An aspartate in a loop of Maturase K was the most distinctive residue of this site, ringed by the heavy-chain loops of an antibody Fv. Every structure and outcome described here was a computational prediction, and none was measured in a laboratory.

Target: MSLQELSRFDVLQSQFKVDDLGIPPEKQKILDRLFHFLYEYTDLLYLSFIREEVLVQYLQYHAKNHFRILSFSEVVKDLKFFIWFLKNKKEINCVIDLDFSLLHINLWKEL

Starting Fv: VH: QVQLVQSGAEVKKPGASVKVSCKAFGYTFTDLGIHWVRQAPGQGLEWVGWINPRFGFTNYAQKFQGRVTMTRDTSISTAYMELSRLRSDDTAVYYCARRWLEGEALAIWGQGTMVTVSS VL: DIQMTQSPSSVSASVGDRVTIACRASESVRSFLNWYQQRPGKAPQLLIYAASNLQSGVPSRFSGSGSGTDFTLTINSLQPEDFATYYCQQFYRYPWTFGGGTKLEIK

Predicted starting complex, target first:
């Protein structure tokens, strides 16, 4: 069945499937959060085109959430695991050096 | 057949607003982002922004931030771009375009809407 | 913003010629670059996506190459229908930006 018969949801979601990869349930929850963010707030179709800008948008999204479901440290853990997943499970060799410097902390503290 | 059909040409005075529509046919409207690109007469292409039709999320080029609003009505598969406080240098053909399922590119384009801003 | 510079701005060539159009980005865009063809009075049409991938239905005489900052569109054996303006466009970072265009005129 060709990809032209699949929706963007299906194409993007299929890239997050890890059933034989030994990913613990908590890490699978991270992947689920990243999948839904990418689907809802980006135009991304293939993970090979992921960019640092998109990962910063994930941080901004959680910083601006009125209920703050995830803490800053949890969002950092999400992003660190996702970068590891891209490199090690998807073989996406991109130089993403997400800097948690004062700039990124300031993004988290904005209203 | 997949296509995007835009509203007709507009003539506006400086300071006015314009709202261009883009109706989608032949695919599930909420599946794929709608981008807006403009082209001044005799000039190149300029990206204005995009909207996720399913969730309404938008991203605008900084030069249009505060003047452009992108919306959609999913019940009629139509996207809209409204540009306010028009200036003569906003005179352009405004295109809507849909990203392509197999890539990060704009494969389906509307026919364009000429917006002329003159005193 | 990432600036995209195309050269030449225009070119005049004969049917059957090989034509090369260059596109340079002000910073690396990896392979996140598309090429479009725009015929007079028409909307742009996608030719090549992600530097080197030919869009379905585009003749094989078109090809793209490059990565990082330097990219090339090549038309082998130019045809009369190739009279158009060609644009590169990066999708590495918002705002998406286009090159200034290269107008191809057939002699």
């Amino acid at each position: 069945m060709s990809l032209q018969e699949l929706s963007r949801f299906d194409v993007l979601q299929s890239q997050f499937k890890v059933d034989d990869l030994g990913i613990p349930p908590e890490k699978q929850k991270i992947l689920d959060r990243l999948f839904h963010f990418l689907y809802e707030y980006t135009d991304l179709l293939y993970l090979s085109f992921i960019r640092e800008e998109v990962l910063v948008q994930y941080l901004q999204y959680h910083a601006k959430n009125h209920f703050r479901i995830l803490s800053f440290s949890e969002v950092v853990k999400d992003l660190k695991f996702f970068i590891w997943f891209l490199k090690n499970k998807k073989e996406i060799n991109c130089v993403i050096d997400l800097d948690f410097s004062l700039l990124h902390i300031n993004l988290w503290k904005e209203l | 057949q997949v296509q995007l059909v835009q509203s007709g040409a507009e003539v506006k005075k400086p300071g006015a607003s314009v709202k261009v529509s883009c109706k989608a046919f032949g695919y599930t409207f909420t599946d794929l982002g709608i981008h807006w690109v403009r082209q001044a007469p005799g000039q190149g292409l300029e990206w204005v922004g995009w909207i996720n039709p399913r969730f309404g999320f938008t991203n605008y080029a900084q030069k249009f931030q505060g003047r452009v609003t992108m919306t959609r009505d999913t019940s009629i598969s139509t996207a809209y771009m409204e540009l306010s406080r028009l200036r003569s240098d906003d005179t352009a053909v405004y295109y809507c375009a849909r990203r392509w399922l197999e890539g990060e590119a704009l494969a389906i384009w509307g026919q364009g809407t000429m917006v002329t801003v003159s005193s | 913003d990432i600036q995209m510079t195309q050269s030449p701005s225009s070119v005049s060539a004969s049917v059957g010629d090989r034509v090369t159009i260059a596109c340079r980005a002000s910073e690396s865009v990896r392979s996140f670059l598309n090429w479009y063809q725009q015929r007079p009075g028409k909307a742009p049409q996608l030719l090549i996506y992600a530097a080197s991938n030919l869009q379905s239905g585009v003749p094989s005489r078109f090809s793209g190459s490059g990565s990082g900052t330097d990219f090339t569109l090549t038309i082998n054996s130019l045809q009369p229908e190739d009279f158009a303006t060609y644009y590169c466009q990066q999708f590495y970072r918002y705002p998406w930006t286009f090159g200034g265009g290269t107008k191809l005129e057939i002699k």

Residues are numbered sequentially along each chain, without an antibody scheme. The aspartate, target Asp43, met heavy-chain Gly33, His35, Trp50 and Arg99, while the light chain covered target Phe49, Arg51 and Glu53. This design served as the first lead.

## Mutant 1: heavy-chain 50 and 104

Introduced together, arginine in place of heavy-chain Trp50 and isoleucine in place of heavy-chain Glu104 severely compromised predicted affinity. The tryptophan had rested against target Thr42 and Asp43, while the glutamate had touched target Leu44 and Phe49 and hydrogen-bonded to the Leu45 backbone. The mutant could not be placed reliably on the target, and neither mutation could be blamed alone.

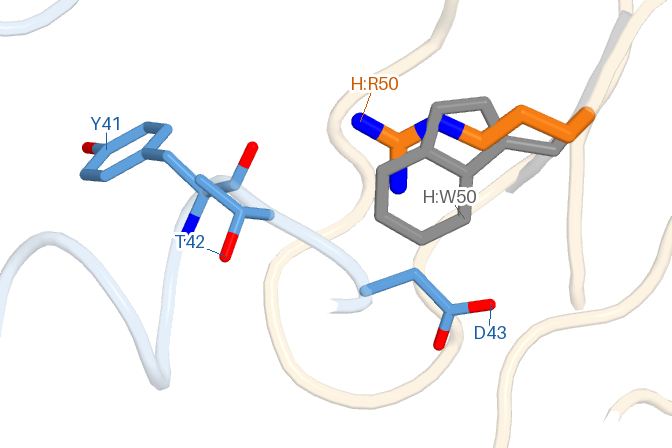
Arginine (orange) in place of heavy-chain Trp50 (gray), overlaid on the earlier pose beside target Tyr41, Thr42 and Asp43 (blue). Here and below, any dashes link polar atoms that lie close in one sampled model; a bond that most other predictions lack is treated as absent in the text.

## Mutant 2: heavy-chain 32 and light-chain 32

With aspartate in place of heavy-chain Leu32 and leucine in place of light-chain Phe32, the binder was expected to grip far more loosely than the current lead. Leu32 had contacted target Arg8, and Phe32 had lain against target Phe49 and Arg51. An acid near Arg8 looked complementary, but no dependable complex emerged, and the two effects could not be separated.

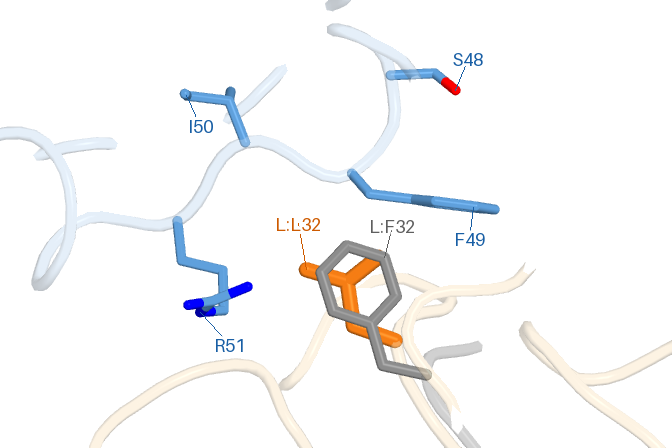
Leucine in place of light-chain Phe32, with target Ser48 through Arg51.

## Mutant 3: heavy-chain 104

According to the prediction, lysine in place of heavy-chain Glu104 made the binder much worse at holding the target. Its new contacts were uncertain. Glutamate can accept a hydrogen bond from the backbone of target Leu45, which neither lysine nor the earlier isoleucine can do with its side chain, so both mutants may have lost an anchor.

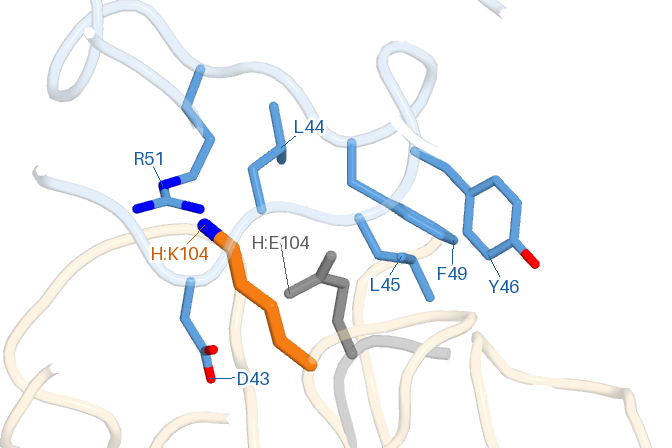
Lysine in place of heavy-chain Glu104, overlaid on the earlier pose near target Leu44, Leu45, Tyr46, Phe49 and Arg51.

## Mutant 4: heavy-chain 55 and 99

Tyrosine in place of heavy-chain Phe55, with asparagine in place of heavy-chain Arg99, gave a sharply reduced computed affinity. Phe55 had leaned on target Tyr39 and Glu40, and Arg99 had held target Asp43 through a salt bridge and a hydrogen bond to its backbone. Losing that charge pair was a plausible cause, though the paired mutations and an unreliable structure left this unproven.

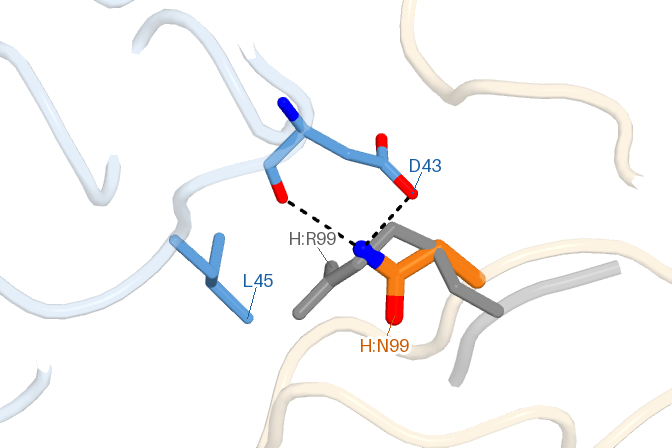
Asparagine in place of heavy-chain Arg99, with target Asp43 and Leu45.

## Mutant 5: heavy-chain 33

Once proline stood in place of heavy-chain Gly33, the modelled grip was looser than the current lead's. The glycine backbone had hydrogen-bonded to target Asp43. Proline lacks an amide hydrogen and restricts the backbone, either of which could have disturbed that bond, although the mutant's placement was unresolved.

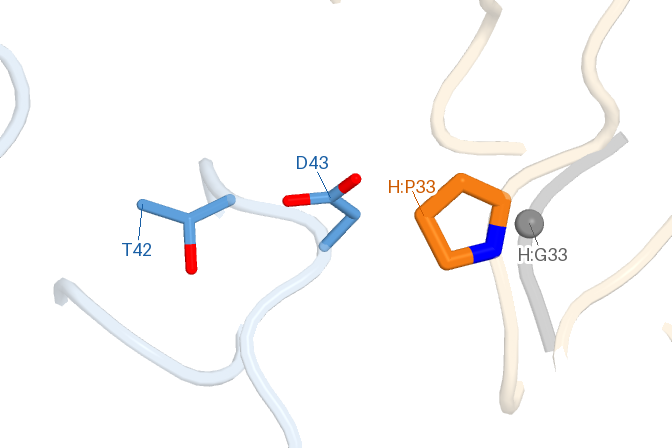
Proline in place of heavy-chain Gly33, with target Thr42 and Asp43.

## Mutant 6: heavy-chain 57

Tryptophan in place of heavy-chain Phe57 was predicted to make the binder worse at holding the target. Phenylalanine had sat against target Tyr41. The larger indole may have fitted poorly there, but no trustworthy arrangement was available to show it.

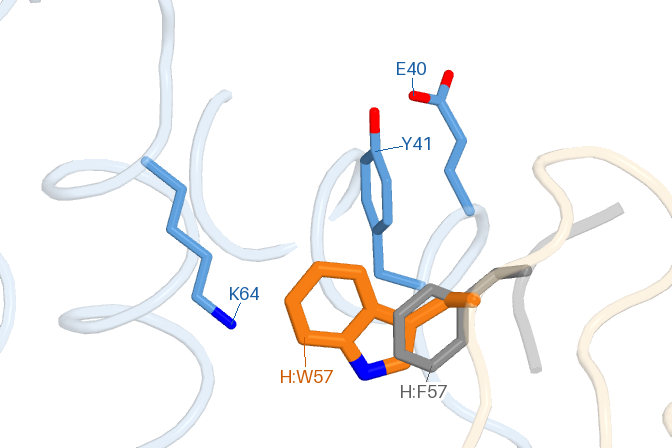
Tryptophan in place of heavy-chain Phe57, with target Glu40, Tyr41 and Lys64.

## Mutant 7: light-chain 91

Introducing lysine in place of light-chain Phe91 badly compromised predicted affinity. The ring had helped enclose target Phe49, together with light-chain Phe32 and Ala50. The new contacts could not be established, but a charged amine probably suited this hydrophobic cluster poorly.

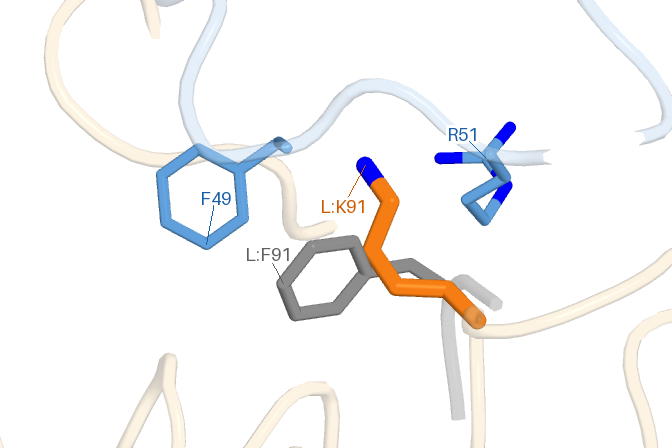
Lysine in place of light-chain Phe91, with target Phe49 and Arg51.

## Mutant 8: light-chain 32

With tyrosine in place of light-chain Phe32, the expected grip was far looser than the current lead's. The mutation added only a hydroxyl to the ring that had met target Phe49 and Arg51, yet the binder no longer had a well-defined position. Perhaps the hydroxyl lacked room or a partner; the contacts did not explain so large a loss.

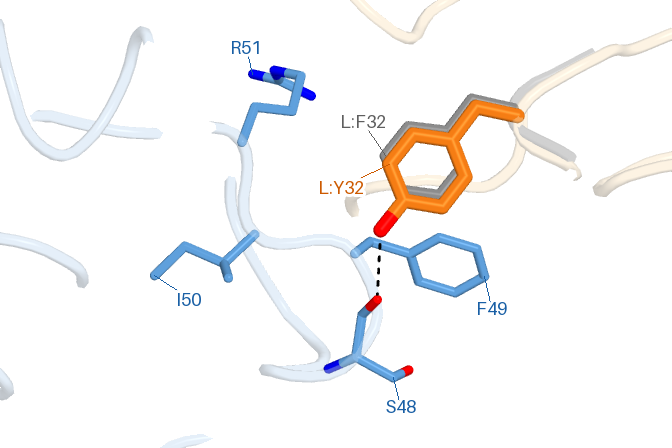
Tyrosine in place of light-chain Phe32, with target Ser48 through Arg51.

## Mutant 9: heavy-chain 54

In the prediction, tyrosine in place of heavy-chain Arg54 left the binder much worse at holding the target. Arginine had both lain against target Tyr39 and hydrogen-bonded to it. A rigid phenol presumably could not reproduce that flexible reach, though the mutant's geometry remained uncertain.

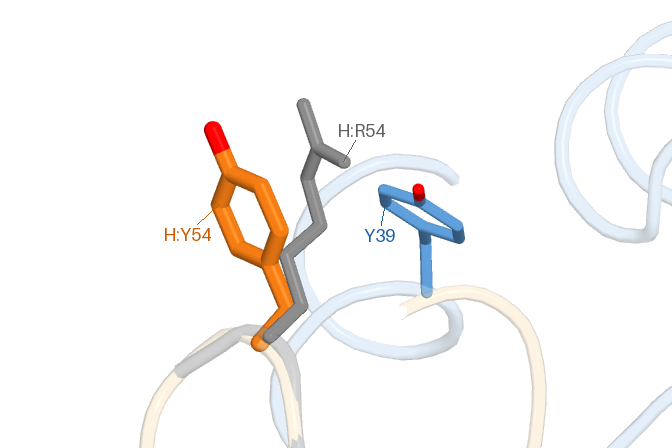
Tyrosine in place of heavy-chain Arg54, overlaid on the earlier pose beside target Tyr39.

## Mutant 10: heavy-chain 55

Serine in place of heavy-chain Phe55 improved computed affinity. Where the ring had simply rested on target Tyr39 and Glu40, serine hydrogen-bonded to the Glu40 backbone and touched Glu40 and Tyr41. Heavy-chain Arg54 also reached target Glu40, while heavy-chain Glu104 lost contact with target Leu44. A small polar group apparently suited this stretch of backbone, and the mutant became the current lead.

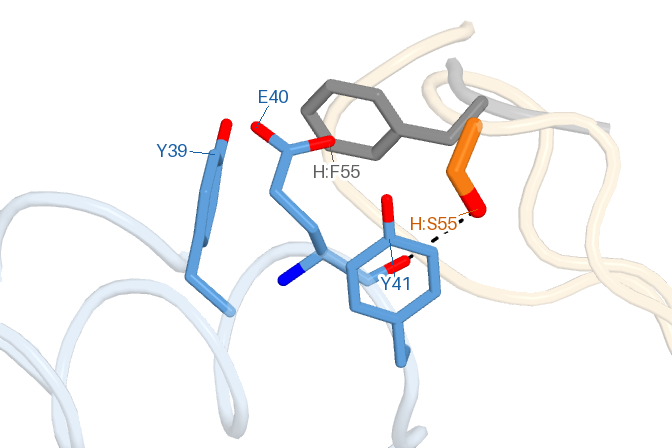
Serine in place of heavy-chain Phe55, with target Tyr39, Glu40 and Tyr41.

## Mutant 11: heavy-chain 32

Once histidine was put in place of heavy-chain Leu32, the binder was predicted to grip more tightly than the current lead. Histidine contacted target Arg8, as leucine had. Nearby, heavy-chain Asp31 gained hydrogen bonds to target Tyr39 and the Phe9 backbone, and heavy-chain Asn52 bonded to the target Thr42 backbone. The benefit may therefore have come from better seating of the neighbours. His32 was carried forward with Ser55.

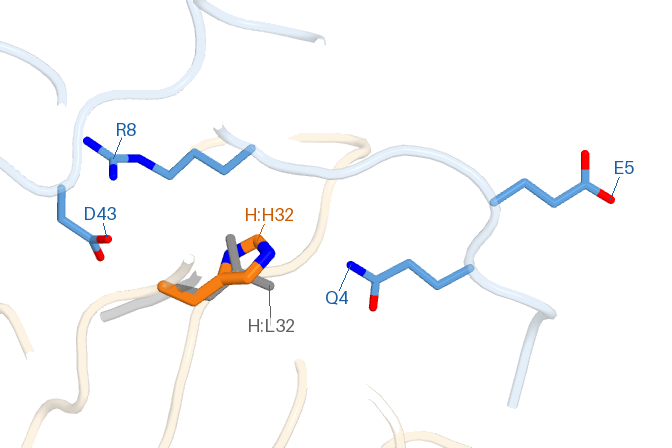
Histidine in place of heavy-chain Leu32, with target Gln4, Glu5, Arg8 and Asp43.

## Mutant 12: heavy-chain 103 and light-chain 30

Serine in place of heavy-chain Gly103 and tryptophan in place of light-chain Arg30 made the modelled binder far worse at holding the target. The glycine had only grazed target Leu45 and Tyr46, and the arginine target Ser48, Ile50 and Val95. These faint contacts did not explain the loss, and no credible complex was obtained. Added bulk at either position might have interfered.

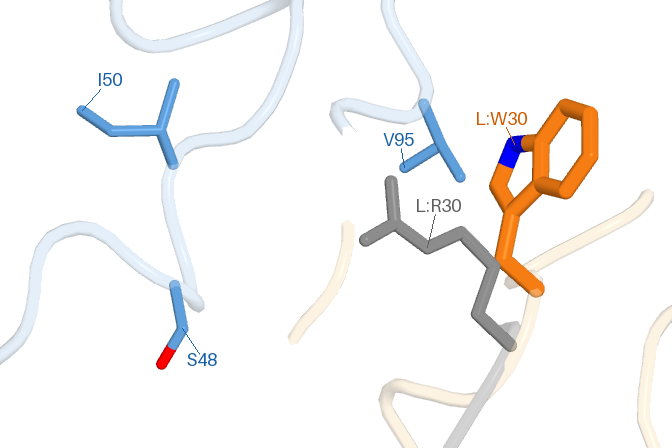
Tryptophan in place of light-chain Arg30, with target Ser48, Ile50 and Val95.

## Mutant 13: heavy-chain 31 and 57

Together, asparagine in place of heavy-chain Asp31 and tyrosine in place of heavy-chain Phe57 compromised predicted affinity. Aspartate had hydrogen-bonded to target Tyr39 and the backbone of Arg8 and Phe9, whereas asparagine merely touched target Ser7. Tyrosine kept the ring contact with target Tyr41, but heavy-chain Ser55 lost its own, and heavy-chain Asn52 lost its bond to target Thr42. This pointed toward the missing carboxylate, although neither mutation was tested alone.

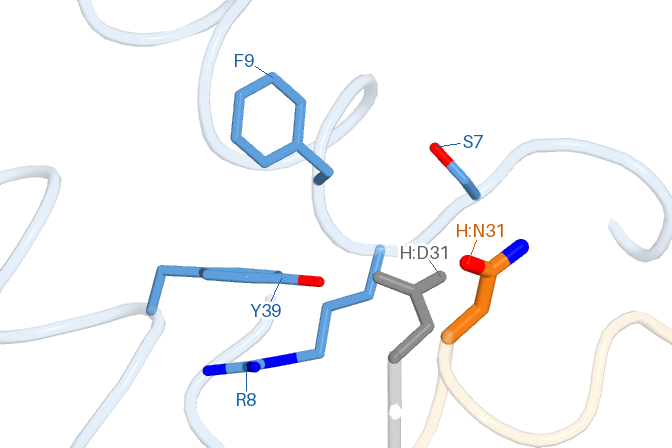
Asparagine in place of heavy-chain Asp31, with target Ser7, Arg8, Phe9 and Tyr39.

## Mutant 14: heavy-chain 100 and 101

With glycine in place of heavy-chain Trp100 and lysine in place of heavy-chain Leu101, the expected grip was tighter than the current lead's. Position 100 only brushed target Leu45 before and after. Position 101 moved from target Leu6 to Glu5, keeping its backbone hydrogen bond to target Tyr46. Light-chain Arg30 gained a hydrogen bond and packing with target Val95, and the light-chain Phe91 backbone bonded to target Arg51, while heavy-chain Arg54 left target Glu40. The loop may have resettled, and both mutations were kept without either earning sole credit.

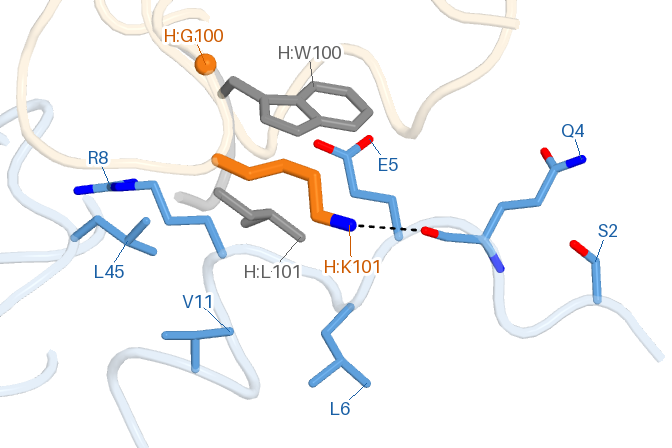
Glycine in place of heavy-chain Trp100 and lysine in place of heavy-chain Leu101, near target Glu5, Leu6, Arg8 and Leu45.

## Mutant 15: heavy-chain 101

According to the prediction, isoleucine in place of heavy-chain Lys101 made the binder better at holding the target. It retained the contact with target Glu5 and the backbone bond to target Tyr46, suggesting that a positive charge was unnecessary. Heavy-chain Glu104 gained hydrogen bonds to the backbone of target Leu45 and Tyr46 but gave up a salt bridge with target Arg51, and light-chain Arg30 stopped packing against target Val95. The branched side chain may have steadied the loop, and it was kept.

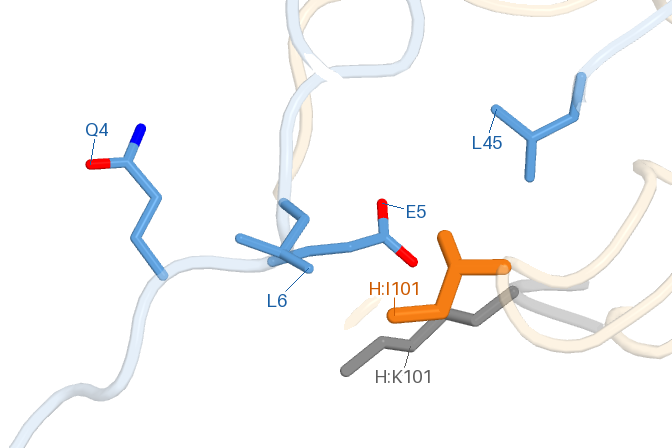
Isoleucine in place of heavy-chain Lys101, with target Gln4, Glu5, Leu6 and Leu45.

## The final design and the target's preferences

Mutant 15 was the best design overall, with predicted binding far better than the start's. It carried heavy-chain His32, Ser55, Gly100 and Ile101, with an unchanged light chain.

Final Fv: VH: QVQLVQSGAEVKKPGASVKVSCKAFGYTFTDHGIHWVRQAPGQGLEWVGWINPRSGFTNYAQKFQGRVTMTRDTSISTAYMELSRLRSDDTAVYYCARRGIEGEALAIWGQGTMVTVSS VL: DIQMTQSPSSVSASVGDRVTIACRASESVRSFLNWYQQRPGKAPQLLIYAASNLQSGVPSRFSGSGSGTDFTLTINSLQPEDFATYYCQQFYRYPWTFGGGTKLEIK

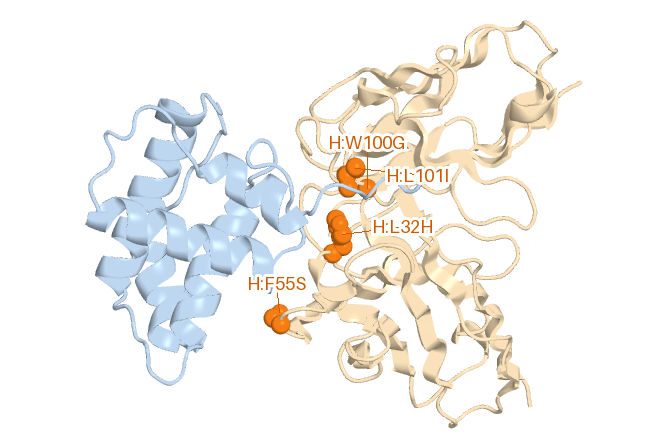
The final complex, with the target pale blue, the binder pale orange and the side chains that differ from the start as orange spheres.

The predictions favored surrounding target Asp43 with heavy-chain Gly33, His35, Trp50 and Arg99, and enclosing target Phe49 with plain phenyl rings at light-chain 32 and 91. They also favored polar heavy-chain groups that could bond to target backbone: carboxylates at 31 and 104, asparagine at 52 and a small hydroxyl at 55. Elsewhere on the heavy chain, the preferred residues were His32 against target Arg8, Arg54 against target Tyr39, Phe57 against target Tyr41, and Gly100 paired with Ile101 near target Glu5.

The clearest things to avoid were lysine at heavy-chain 104 or light-chain 91, tyrosine at heavy-chain 54 or light-chain 32 and, less severely, proline at heavy-chain 33 or tryptophan at heavy-chain 57. Overall, the predictions favored well-placed hydrogen bonds to the target's backbone over added aromatic bulk.